# Nanobody substitutions against a MalT-like TPR protein

The target is a MalT-like TPR region domain-containing protein from Merismopedia glauca, and the sequence used may be just one domain of it. Its site is largely helical, with leucines and other hydrophobic residues among glutamines and basic side chains. The binder is a 116-residue nanobody, numbered sequentially along its chain. All structures and binding outcomes here are computed, and none is measured.

Target: MNGQCYALLMLGFIHLWQDDYPRAISYFQDTLSQAKLYRYKHHMAISLAQLSYIYSGTDRIDLAQKLAKQALAVARKTDNAFFQLHH

Starting nanobody: EVQLQASGGGLVQAGGSLRLSCAASRSISDSLDSGWYRQAPGKQRELVASIFEAGLIVYPDSVKGRFAISRDNAENTVYLQMNSLKPEDTAVYYCNTEDDDLEEFWGQGTQVTVSS

Structure prediction before any mutation:
């Protein structure tokens, strides 16, 4: 359900703010999984972006860039669907 | 554009196994994700498995532990290994991929029938 996806996202942020990166990653991955299962594009884009942010502070810069590109692609798809609907 | 060809369906007894293949006409390594969906008569299409470019794999609880998705980027092919099949798994199975612009491409369905 959308409420569970939101709760997982918030747990990701809580652990991120506590500098608990392994748990933050786990929660953002759970968010992404739920967002994919239920096709919640907004939560998908947010979770990809947060995973990108975490990896950008590590030696995994290539992964961070890939995740950011994917987050942007999801966000643009949502905007295109909204734009087409209103025109 | 990506063209997808699904194969490997068939009739199998409960408890048996099948392997589905989805061959893509070009590279799928830079797509957001690739996956398998299924649709039984009179039911909505549901996600069965998805694999993201970065390696995250997603399964619903109904198949977790029984199904395994994998990807061979050199062969542009996505596989679904289905074990411990149940009559409830009977459906037409479709593979898909989402490209750089998140346009969805779908393969033709392949029928999986699990007899009790």
């Amino acid at each position: 359900m959308n409420g569970q996806c939101y709760a997982l996202l918030m747990l990701g942020f809580i652990h991120l703010w506590q500098d608990d990166y392994p748990r933050a990653i786990s929660y953002f991955q759970d968010t992404l999984s739920q967002a994919k299962l239920y096709r919640y594009k907004h939560h998908m884009a947010i979770s990809l972006a947060q995973l990108s942010y975490i990896y950008s502070g590590t030696d995994r810069i290539d992964l961070a860039q890939k995740l950011a590109k994917q987050a942007l692609a999801v966000a643009r798809k949502t905007d295109n669907a909204f734009f087409q609907l209103h025109h | 554009e990506v063209q997808l060809q699904a194969s490997g369906g068939g009739l199998v007894q409960a408890g048996g196994s099948l392997r589905l293949s989805c061959a893509a006409s070009r590279s799928i390594s830079d797509s957001l994700d690739s996956g398998w969906y299924r649709q039984a008569p009179g039911k909505q299409r549901e996600l069965v498995a998805s694999i993201f470019e970065a390696g995250l794999i997603v399964y619903p609880d109904s198949v977790k532990g029984r199904f395994a998705i994998s990807r061979d980027n050199a062969e542009n092919t996505v596989y679904l290994q289905m074990n411990s099949l149940k009559p409830e798994d009977t459906a037409v199975y479709y593979c898909n991929t989402e490209d750089d612009d998140l346009e969805e491409f779908w393969g033709q369905g392949t029928q999986v029938t699990v007899s009790s």

Each variant is built on and compared with the reference, the best design so far, which is initially the starting nanobody. All substitutions are in the binder.

## F52H, E103T and E104Y

With F52H in CDR2 and E103T and E104Y in CDR3, predicted affinity falls sharply. In the reference, F52 lies against target L32 and K36, E104 forms a salt bridge with target R39, and E103 only grazes target K77. The variant cannot be placed reliably. Losing a hydrophobic ring and a charge pair could explain this, but their effects cannot be separated.

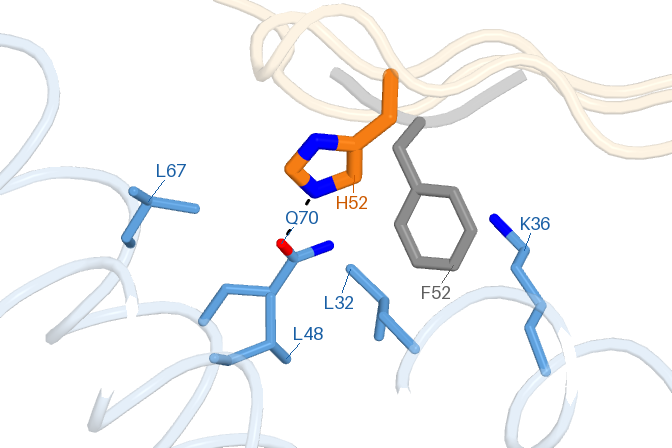
F52H near target L32, K36 and Q70, with the old side chain gray, the new one orange and target residues blue. Dashes in these pictures mark polar contacts in a single prediction; the text counts only contacts that most of the models share.

## L32I, D33L and L102E

Combining L32I and D33L in CDR1 with L102E in CDR3 sends computed binding far down, leaving no dependable pose. Binder L32 had touched target Q70, D33 had paired with target K36, and L102 had rested on target A73, V74 and K77. Removing a salt bridge and putting a carboxylate beside nonpolar residues may both be costly.

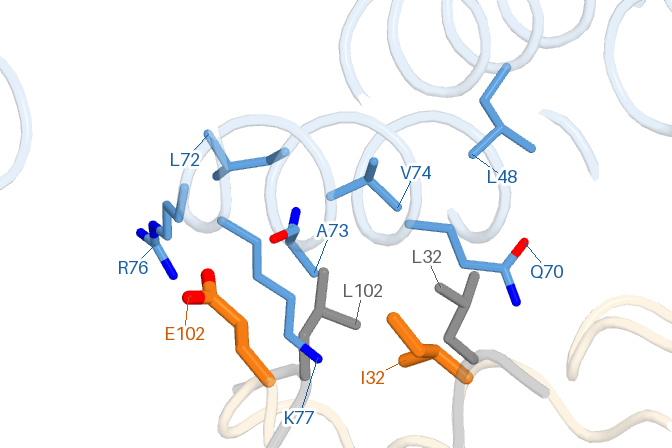
L102E and L32I with target Q70, A73, V74 and K77.

## L32F, D33S and L56Y

L32F and D33S, together with L56Y in CDR2, raise predicted affinity. The larger F32 reaches target M44 and V74 as well as Q70, with which it forms a backbone hydrogen bond. Binder S33 replaces the salt bridge to target K36 with a hydrogen bond. Y56 keeps leucine's contact with target L32 and adds hydrogen bonds to target S33 and the Q29 backbone. Broader coverage plausibly helps, and this variant becomes the reference.

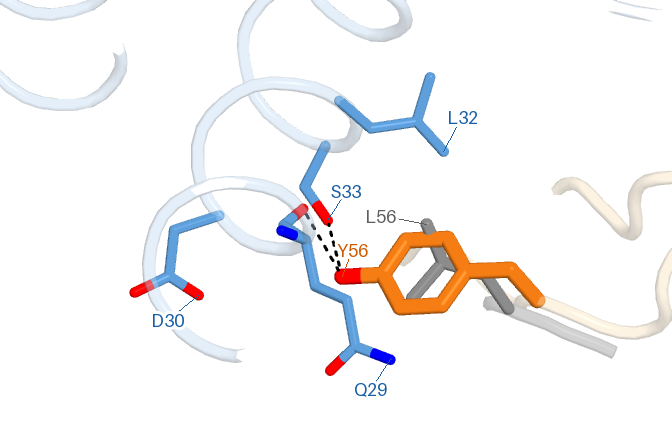
L56Y beside target Q29, L32 and S33.

## F32L, E53S and Y56I

The variant carrying F32L, E53S and Y56I scores below the reference in the prediction. Leucine at 32 no longer reaches target M44 and loses the backbone bond to Q70. In CDR2, S53 exchanges a salt bridge with target K69 for a hydrogen bond to Q70, while I56 gives up tyrosine's contacts and leans on target L67. Any of these losses could contribute.

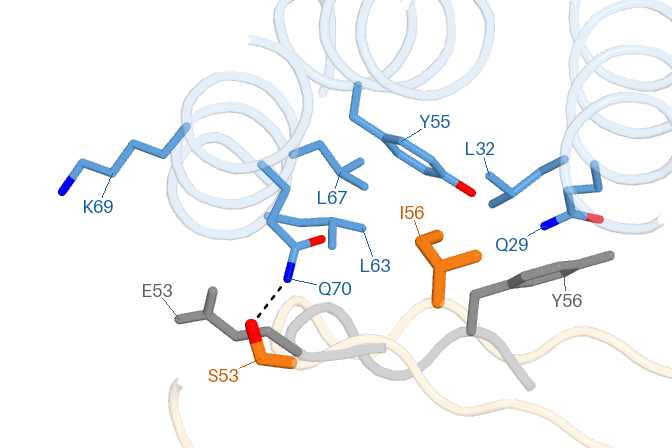
Y56I and E53S with target Q29, L67, K69 and Q70.

## Y56N

Y56N leaves computed binding about level. Asparagine reproduces tyrosine's contacts with target Q29, L32 and S33, so these evidently need no ring. Elsewhere, new salt bridges to target K66 may offset CDR1's lost contacts with target K36 and V74. The reference keeps Y56.

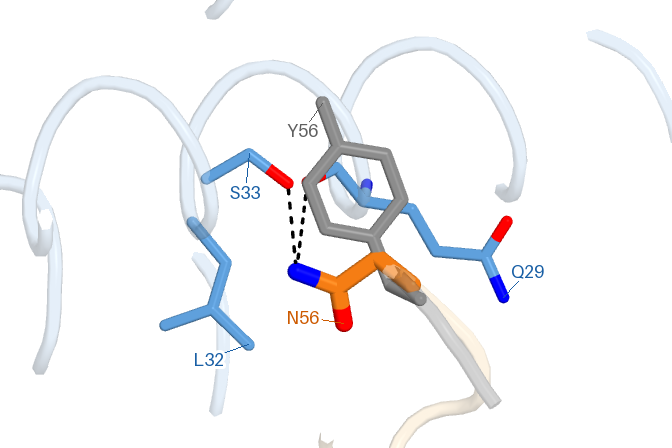
Y56N near target Q29, L32 and S33, with the old binder laid onto the new pose.

## Y56L

Computed binding goes up with Y56L. The pose shifts, and leucine settles on target L67 in place of tyrosine's hydrogen bonds. F52 trades target M44 for L48, and framework Y37 and L47 gain contacts with target L37 and S33, respectively. Better hydrophobic seating is a plausible cause. This new reference differs from the start only by L32F and D33S, so that pair is beneficial without the tyrosine.

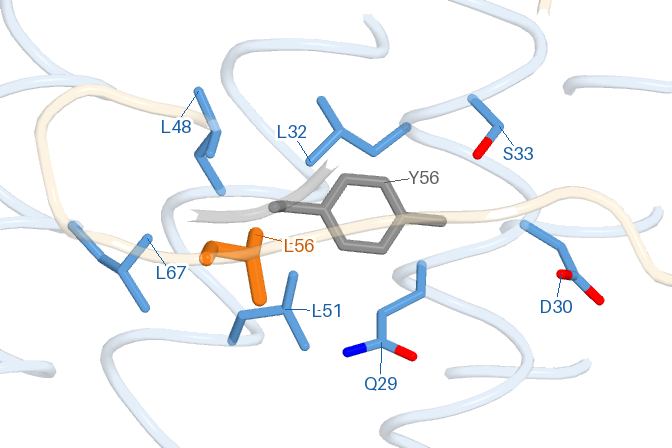
Y56L among target Q29, L32, S33 and L67.

## N96F

N96F, at the base of CDR3, lowers predicted affinity steeply. Both side chains merely brush target K36, but binder Y37, L47 and S50 lose contacts with target L37, S33 and K36, respectively. The bulky ring may disturb the neighboring binding face while adding nothing itself.

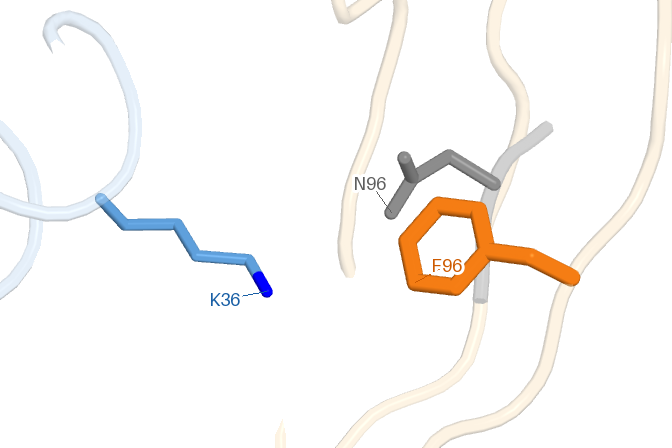
N96F beside target K36.

## F52S

After F52S, computed binding goes down drastically and no reliable pose emerges. The phenylalanine had spanned target L32, K36, L48 and Q70, a surface that a small polar serine cannot cover. This single substitution points to F52 as an anchor and is consistent with the variant containing F52H.

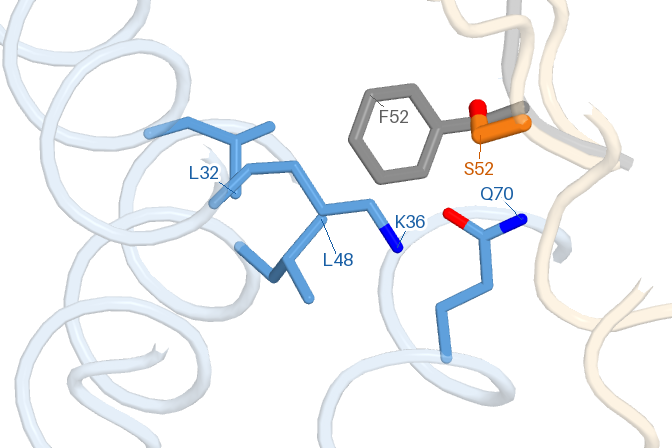
F52S with target L32, K36, L48 and Q70.

## V58I

Predicted affinity rises with V58I in CDR2. Valine touches only target Q29, whereas isoleucine also reaches L32 and S33 on the same helix. The extra methylene probably fills a small gap, and I58 is carried into the reference.

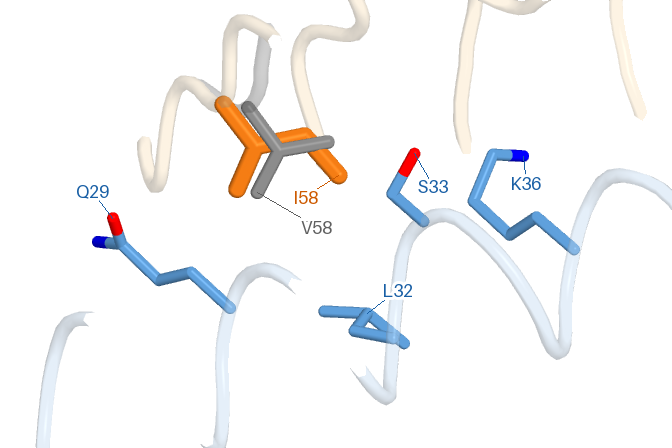
V58I against target Q29, L32 and S33.

## S29A, S50G and Y59F

Together, S29A in CDR1 and S50G and Y59F in CDR2 make little difference to computed binding. Position 29 stays clear of the target, position 50 skims target K36 before and after, and F59 just grazes target S33. Binder L47 gains a contact with K36, but the reference stands.

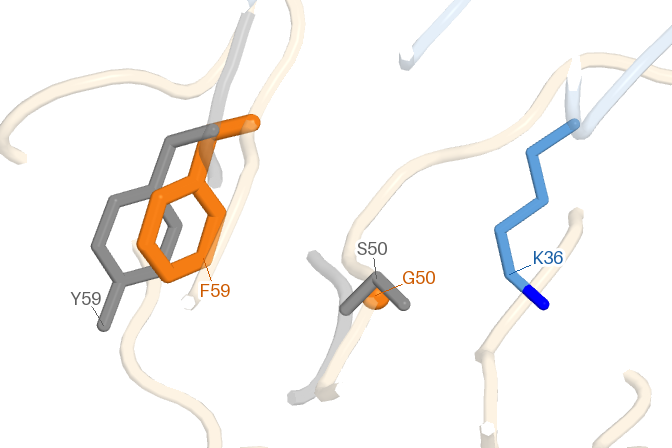
S50G and Y59F with target K36.

## S50G

S50G alone scores level with the reference in the prediction. Binder L47 again meets target K36, perhaps using space the serine vacates. The serine's marginal contact with that lysine appears dispensable, though glycine is not adopted here.

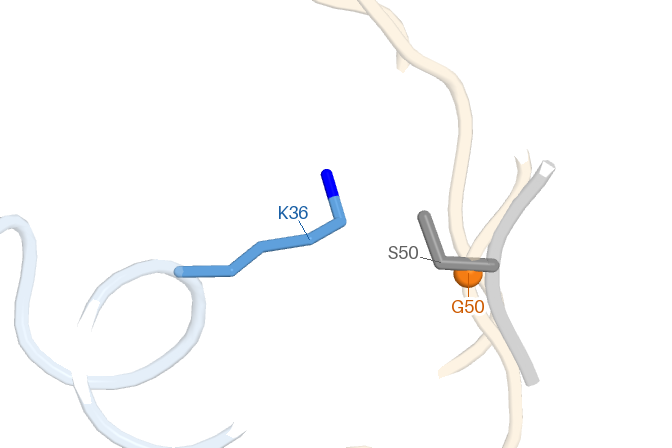
S50G near target K36.

## Y59F

With only Y59F, predicted affinity holds steady, as does the reference. Neither ring makes lasting contact with the target, which probably explains why the hydroxyl matters so little.

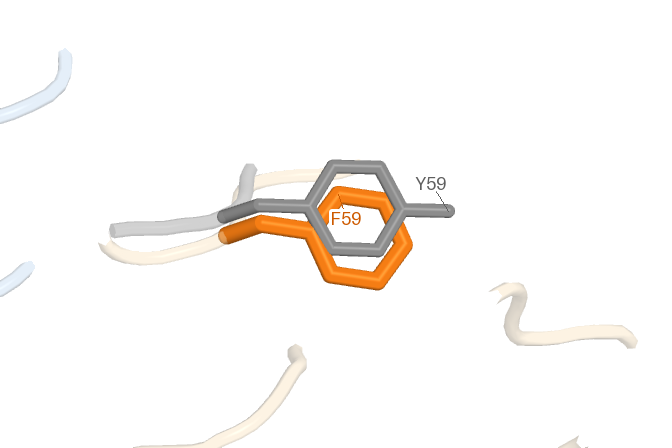
Y59F, with no target residue close enough to be drawn.

## S34N, L56Y and Y59F

When S34N in CDR1 joins L56Y and Y59F, computed binding goes far down. Positions 34 and 59 remain away from the target. Y56 hydrogen-bonds to target Q29 and Y55 and extends its packing from L67 to Q29, L32 and L51. However, the pose shifts, and binder A54, Y37 and L47 lose contacts with target K66, L37 and S33, respectively. Accommodating the ring may cost more than it returns in this setting.

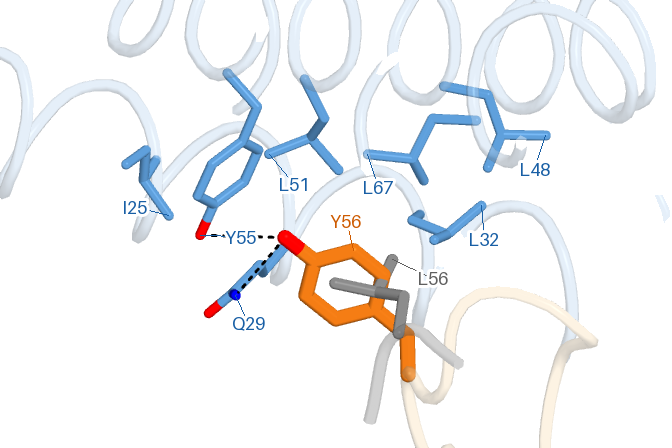
L56Y among target Q29, L32, L51, Y55 and L67.

## A54L, I58H and E104N

A54L in CDR2, with I58H and E104N, produces a large fall in predicted affinity. In a shifted pose, L54 moves toward target R60, D62 and L63, abandoning alanine's contact with L67 and backbone bond to Q70. H58 leaves target L32 and S33 for S26 and D30, and N104 loses the salt bridge to target R39. Binder F32 also lets go of target M44 and V74. The damage is too widespread to assign to one substitution.

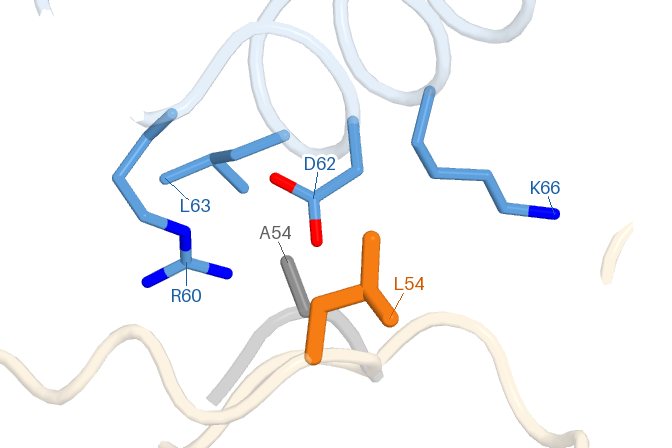
A54L near target R60, D62, L63 and K66, with the old binder laid onto the new pose.

## S34N

On its own, S34N leaves computed binding essentially unchanged and is not retained. Neither side chain engages the target steadily. Since Y59F is also neutral, the earlier drop with both probably arises from L56Y or from the combination.

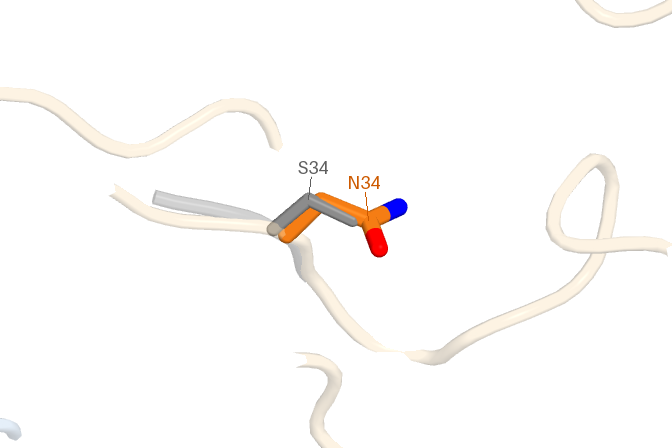
S34N, with no target residue near enough to be drawn.

## S50G, L56Y and I57A

The combination of S50G, L56Y and I57A in CDR2 scores above the reference in predicted affinity and replaces it. Y56 hydrogen-bonds to target Q29 and Y55 and packs against both, along with L51, L63 and L67. G50 still skims target K36, and A57 loses isoleucine's faint contact with target Q29. Binder L47 gains K36, while F52 loses it and I58 loses Q29. The smaller neighbors may let the loop accommodate tyrosine, but no variant isolates that effect.

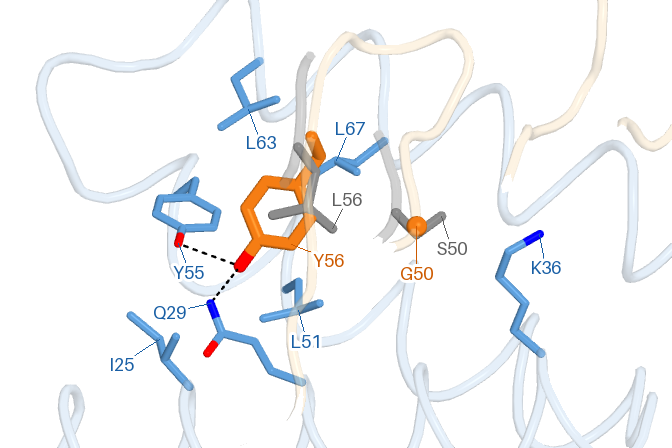
L56Y and S50G with target Q29, K36, L51, Y55, L63 and L67.

## The final design

The best design carries L32F, D33S, S50G, L56Y, I57A and V58I. Its predicted affinity is far above that of the start, and its interface is modelled with confidence.

Final nanobody: EVQLQASGGGLVQAGGSLRLSCAASRSISDSFSSGWYRQAPGKQRELVAGIFEAGYAIYPDSVKGRFAISRDNAENTVYLQMNSLKPEDTAVYYCNTEDDDLEEFWGQGTQVTVSS

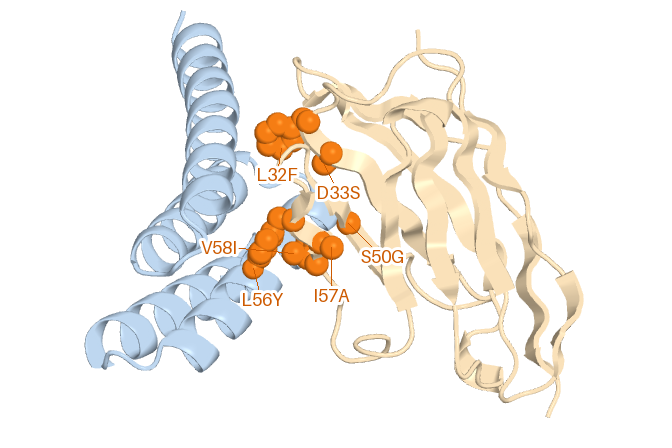
The whole final complex, with the target pale blue, the binder pale orange and side chains that differ from the start as orange spheres.

## What the target wants from a binder

The predictions favor a hydrophobic center: binder F52 on target L32 and L48, and I58 on target L32 and S33. Binder F32, covering target M44, Q70 and V74, is favored as a pair with binder S33, which hydrogen-bonds to target K36. Position 56 depends on context. Leucine suits target L67, while tyrosine reaches further and adds hydrogen bonds but outperforms leucine only alongside G50 and A57.

Around this center, the favored design holds target Q70 through backbone bonds from F32, E53 and A54. Its acidic CDR3 meets the target's basic edge, pairing E98 with K36 and R39, E104 with R39, and D101 with K77, while binder L102 packs on target K41, V74 and K77.

The predictions argue against a small polar residue at binder position 52 and a bulky ring at 96. Less certainly, since these changes come only in groups, they discourage enlarging A54, making I58 or L102 polar, and removing the charge of E104. Additional contacts at one position appear to help only when the rest of the interface stays seated.